# Minibinder mutations against 2-C-methyl-D-erythritol 2,4-cyclodiphosphate synthase

The target is bacterial 2-C-methyl-D-erythritol 2,4-cyclodiphosphate synthase.

Target sequence: MEIRIGQGVDVHAFEAGGRLILGGIDVPHHSGLKAHSDGDALLHAITDAICGAMGRGDIGEFFPDTDSRWKGADSAQLLSRVVEVMKKEQWKILNIDSTVVTEQPKIGPYRQQIKERIAQILELPADAVGVKATTCEQMGFLGRGEGLMATAVVLISRFSS

Starting binder sequence: RRVTRADLDALAEEAKGANLDEKTKRMLENIDRYLDAQGEEDDDGEDYLVSQRQMRKHFEKLKAKVRAAAAQ

Nothing here is measured: all structures and effects on binding come from computational prediction.

## Helix 3 and the target's loops

In step 1, the binder mutation H58→D is predicted to strengthen binding greatly over the starting design. The helix 3 histidine packs against target A16 and H30 and hydrogen-bonds to target S31. Aspartate keeps the A16 contact and hydrogen-bonds to H30 instead, while binder I31 settles against H30 and binder S51 loses its bond to it. A short carboxylate probably suits that histidine well. This variant becomes the current lead.

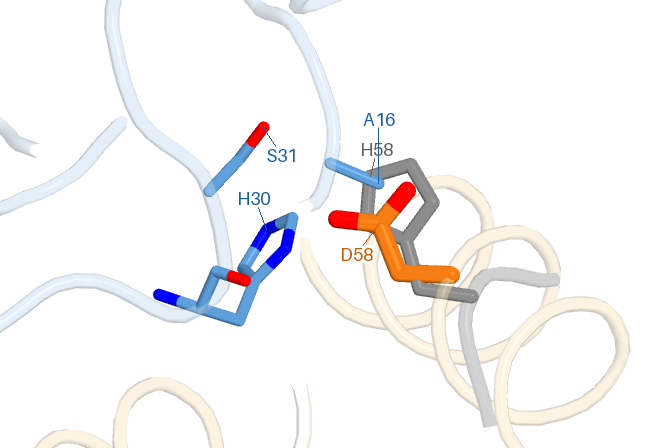
H58→D beside target A16, H30 and S31, with the old side chain gray, the new one orange and target residues blue. Only one of the repeated predictions is pictured each time, with dashes for its possible hydrogen bonds; a bond that most other predictions lack is treated as absent in the text.

In step 2, predicted binding strength for the R26→T, Q54→E variant seems level with the current lead, which stays. On helix 2, threonine gives up arginine's hydrogen bond to the target G17 backbone but lies along G17, G18 and R19 without bringing a like charge near R19. On helix 3, E54 loses the bond to the target R144 backbone. Neither bond appears essential.

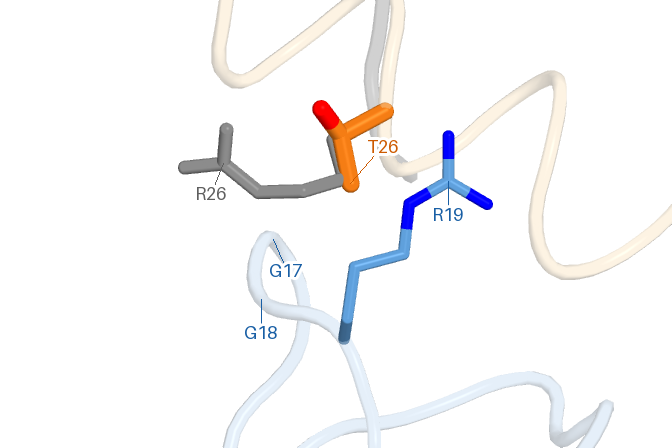
R26→T beside target G17, G18 and R19.

Step 3, the binder with D47→E and D58→E, is a weaker predicted hit and is dropped. E47 escapes the like charge of target E103 and rests on target T135, but E58 lacks the hydrogen bond to target H30, and binder I31 loses its packing there. Glutamate may be too long at 58, though the mutations are not separated.

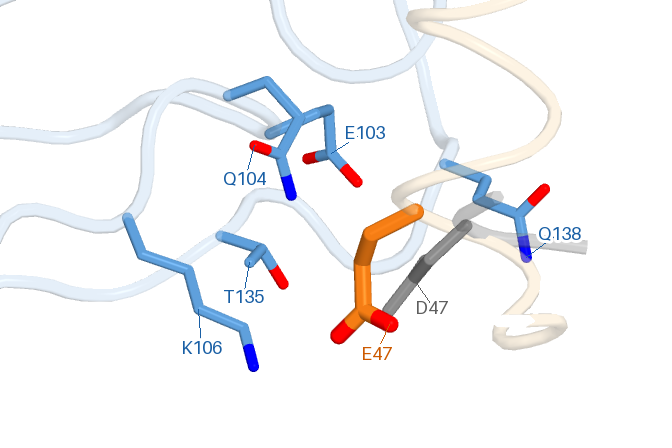
D47→E among target E103, Q104, K106, T135 and Q138.

## Helix 2 and neighbouring positions

In step 4, N30→H, I31→E, D47→E and Q54→N together weaken predicted binding sharply, leaving no reliable placement on the target. In the current lead, which is retained, binder N30 hydrogen-bonds to target R19 and the G18 backbone, and both N30 and I31 pack against target H30. A ring at 30 and a charge at 31 could disturb this close fit.

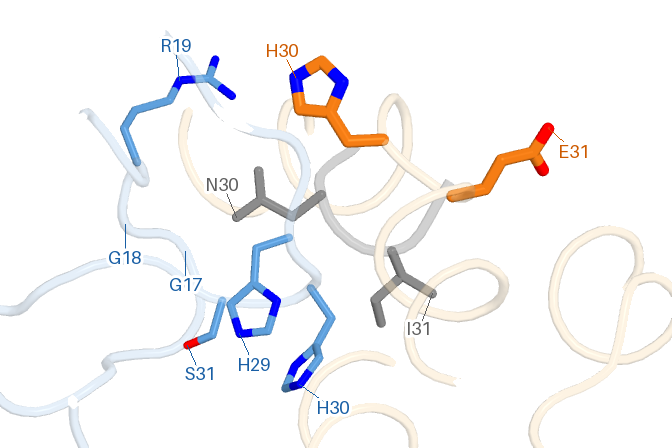
N30→H and I31→E laid onto the earlier design's pose, near target G17–R19 and H29–S31.

In step 5, computed binding strength for the Y48→V variant is about that of the current lead, so it is not adopted. The helix 3 tyrosine has no lasting target contact and valine only grazes target Q104, suggesting a peripheral position.

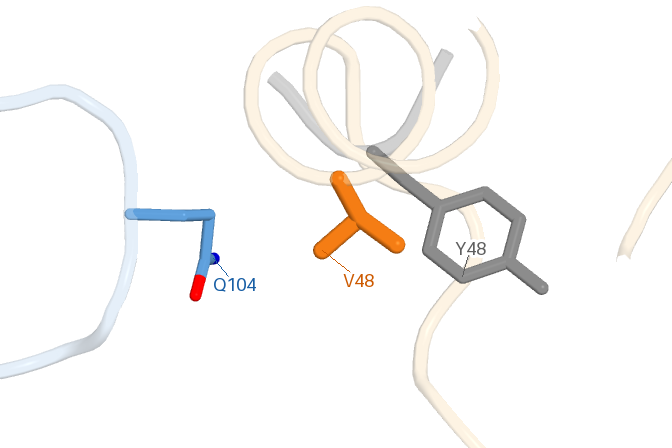
Y48→V beside target Q104.

Step 6, the binder with K23→I, R26→E, N30→D and Y34→W, is a far weaker predicted hit, has no dependable binding arrangement and is discarded. The original helix 2 residues at 23, 26 and 30 line target G17–R19, while Y34 packs against target H29, H30 and P105 and hydrogen-bonds to Q104. Reversed charge, a lost amide and a larger ring could each contribute.

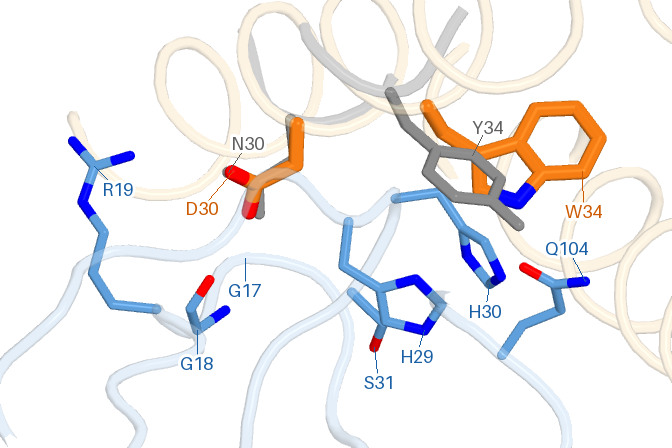
N30→D and Y34→W laid onto the earlier design's pose, near target G17–R19, H29–S31 and Q104.

In step 7, R33→Y with Q54→E is predicted to weaken binding and is not kept. Tyrosine still covers target P28 but cannot form arginine's salt bridge to target D26, and E54 hardly reaches the target. Since Q54→E is tolerated in step 2, the lost salt bridge is the likelier cause.

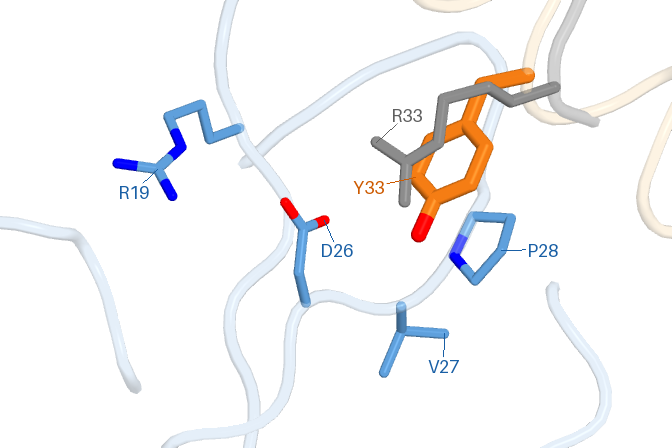
R33→Y beside target R19, D26, V27 and P28.

In step 8, modelled binding strength for the K25→R, V50→T, Q54→I, D58→Q variant seems level with the current lead, which remains. Position 25 stays off the interface. On helix 3, T50 turns packing against target Q138 into a hydrogen bond, I54 trades its R144 backbone bond for packing on target H30, and Q58 bonds to target S31 instead of H30. Gains and losses may cancel.

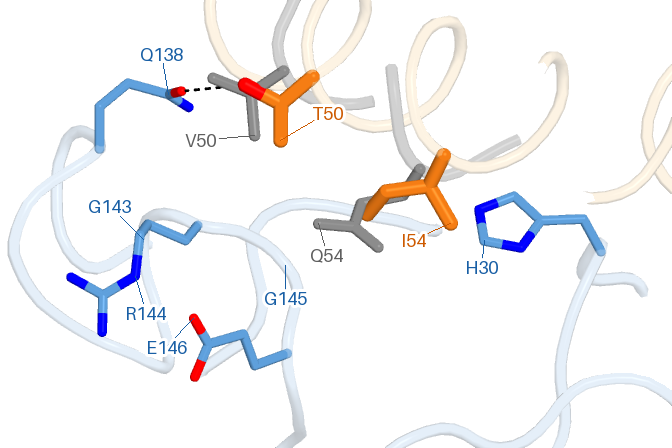
V50→T and Q54→I near target H30, Q138 and G143–E146.

Step 9, the binder with E29→P, R33→Y, Y34→L and Q54→N, is a much weaker predicted hit with no trustworthy docked position, and is set aside. The mutations remove the groups that form salt bridges to target R19 and D26 and the hydrogen bond to target Q104. Proline may also distort helix 2.

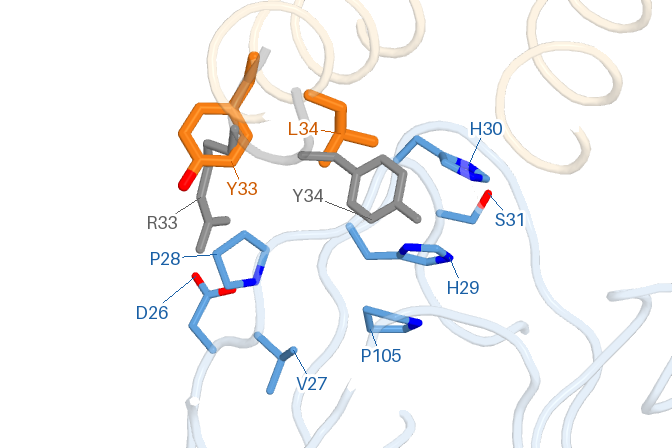
Y34→L and R33→Y near target D26–S31 and P105.

In step 10, I31→A with D42→N weakens computed binding, so the current lead stands. Alanine scarcely reaches target H30, where isoleucine packs, and binder Y34 loses contact with target P105. Loop position 42 has no stable contact either way, so reduced nonpolar packing is the more plausible explanation.

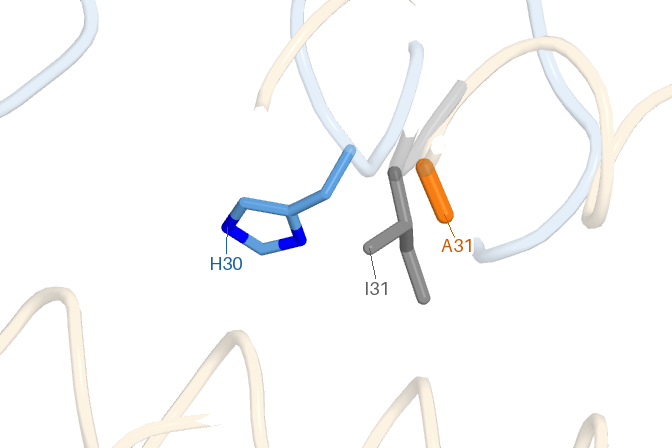
I31→A beside target H30.

## The connecting loop and its flanking helices

In step 11, predicted binding strength for the G45→D, D47→S, Q54→G variant seems higher, and it becomes the current lead. In the binder's loop, D45 adds a salt bridge to target K106. S47 removes a negative charge beside target E103 and hydrogen-bonds to the E103 backbone, Q104 and K106. G54 gives up the contacts with target R144 and G145. Better charge matching plausibly outweighs that loss, though no mutation is isolated.

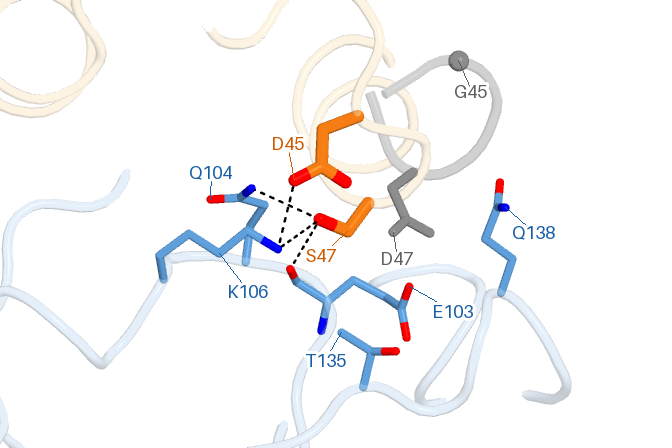
D47→S and G45→D among target E103, Q104, K106, T135 and Q138.

Step 12, the binder with R26→F, is a far weaker predicted hit and is rejected. Phenylalanine still touches target G17 but cannot hydrogen-bond to its backbone, and the binder S51 backbone loses a bond to target H30. Threonine also lacks the G17 bond yet is tolerated in step 2, so the bulky ring may fit this loop poorly. The contacts alone do not explain so large a drop.

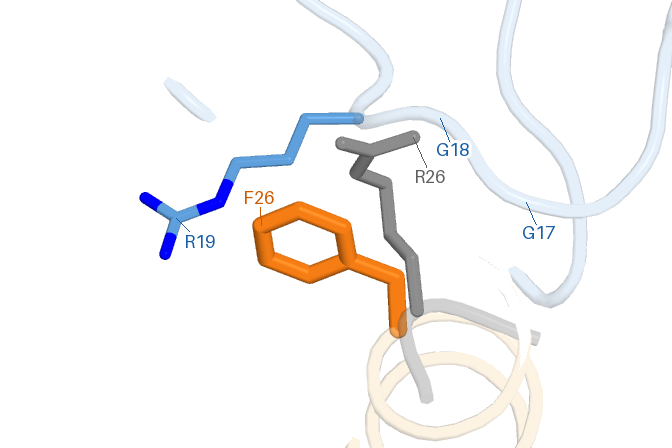
R26→F beside target G17, G18 and R19.

In step 13, M27→Q, D45→G, V50→D and S51→F are together predicted to weaken binding severely, and no credible complex emerges. The current lead is kept. M27 packs against target A16 and G17, so glutamine makes that contact more polar. G45 cannot pair with target K106, D50 puts an acid where valine meets target E103, and F51 may crowd target H30 and Q104.

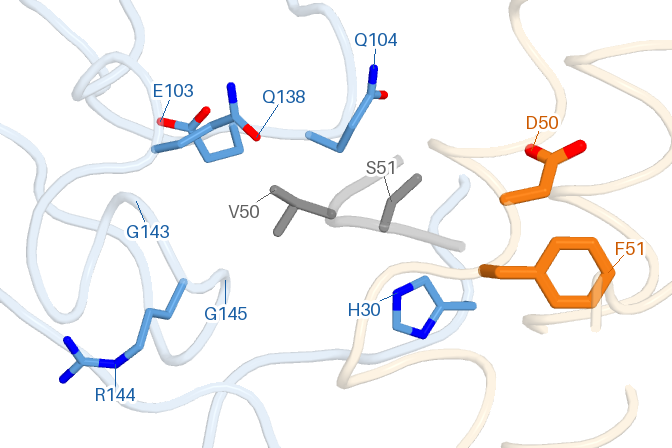
S51→F and V50→D laid onto the earlier design's pose, near target H30, E103, Q104, Q138 and G143–G145.

In step 14, computed binding strength for the R26→I, Y34→F, S47→A, D58→Y variant seems far lower, and it is dropped. Each mutation removes hydrogen bonding: I26 to the target G17 backbone, F34 to target Q104, A47 to target E103, Q104 and K106, and Y58 to target H30. The rings and isoleucine still pack against the target, but apparently cannot make up the combined loss.

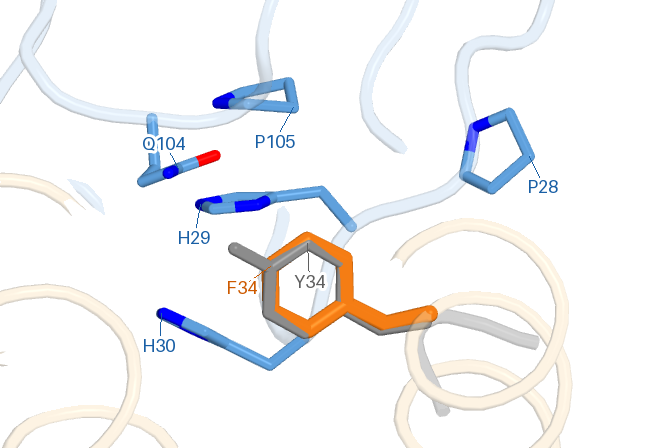
Y34→F beside target P28, H29, H30, Q104 and P105.

## Around target Q138, Q104 and A16

Step 15, the binder with E46→P and S51→G, is a stronger predicted hit and becomes the current lead. Proline packs against target Q138 as glutamate does, and G51 keeps the backbone bond to target H30 while giving up packing on Q104. The contacts show no clear gain. Proline may stabilize the start of helix 3, and glycine may allow a closer approach.

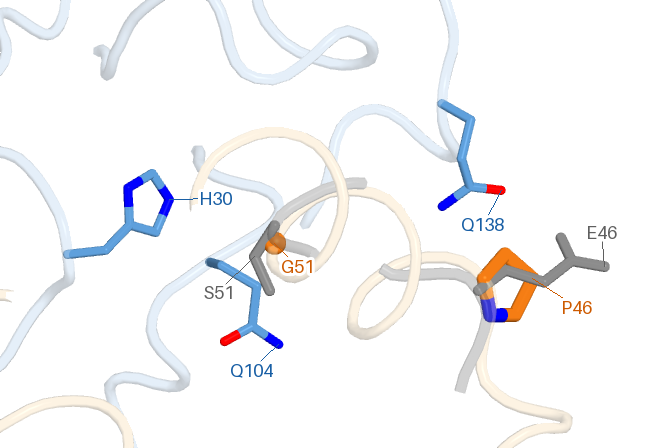
S51→G and E46→P near target H30, Q104 and Q138.

In step 16, K23→H, M27→L, R33→Q and D58→F weaken predicted binding greatly and are not carried forward. H23 gains packing on target G17 while L27 loses it. Q33 forfeits the salt bridge to target D26, and F58 replaces the H30 hydrogen bond with packing. Both polar losses echo earlier weaker variants, though their shares are unknown.

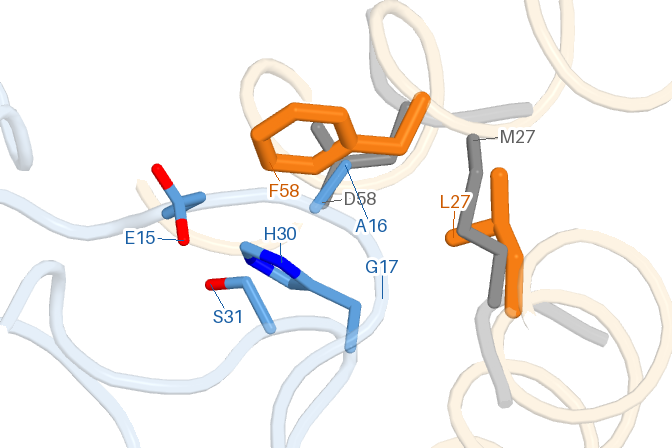
D58→F and M27→L near target E15–G17, H30 and S31.

In step 17, modelled binding strength for the Q38→L, G39→E, Y48→V, L49→R variant seems higher, making it the current lead. L38 and V48 only brush target Q104, with V48 also near K106, and E39 and R49 have no lasting target contact. However, binder Y34 now packs against Q104 and binder E41 against K106. The benefit may be indirect, and Y48→V alone makes little difference in step 5.

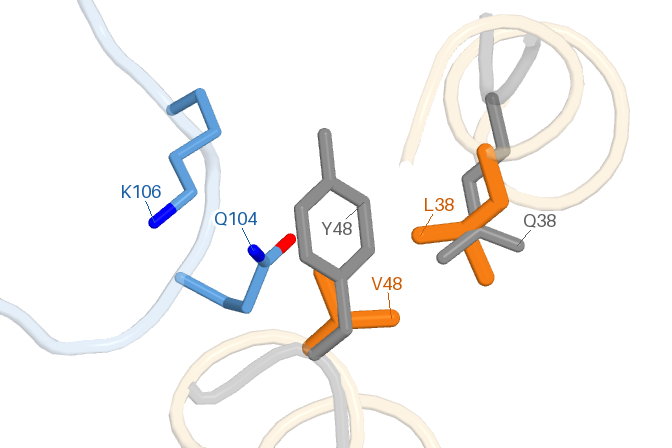
Y48→V and Q38→L near target Q104 and K106.

## The resulting interface

The best design overall is the step 17 variant, which also carries the mutations of steps 1, 11 and 15. Its interface is confidently modelled, and it is predicted to bind far more strongly than the starting design.

Final binder sequence: RRVTRADLDALAEEAKGANLDEKTKRMLENIDRYLDALEEEDDDDPSVRVGQRGMRKDFEKLKAKVRAAAAQ

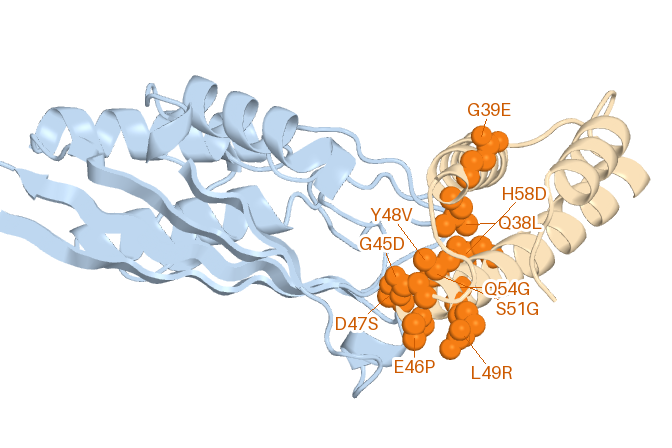
The whole final complex, with the target pale blue, the binder pale orange and side chains that differ from the start as orange spheres.

The predictions favor a binder that surrounds target H30, with a short acid at 58 to hydrogen-bond to it and nonpolar bulk at 31 and 55. Along helix 2, they favor arginine at 26 and asparagine at 30 for the target G17–G18 backbone, methionine at 27 against A16, arginine at 33 for D26, and tyrosine at 34 for H29, H30 and Q104. Near target E103 and K106, they favor an acid at 45, a small uncharged hydroxyl side chain at 47 and valine at 50. Proline at 46 and glycine at 51 and 54 are accommodated, although the evidence for most positions comes from combined mutations.

The clearest feature to avoid is phenylalanine at 26. Aromatic rings at 58, loss of the positive charge at 33, a trimmed side chain at 31, and replacement of N30 or Y34 also occur only in variants with weaker predicted binding.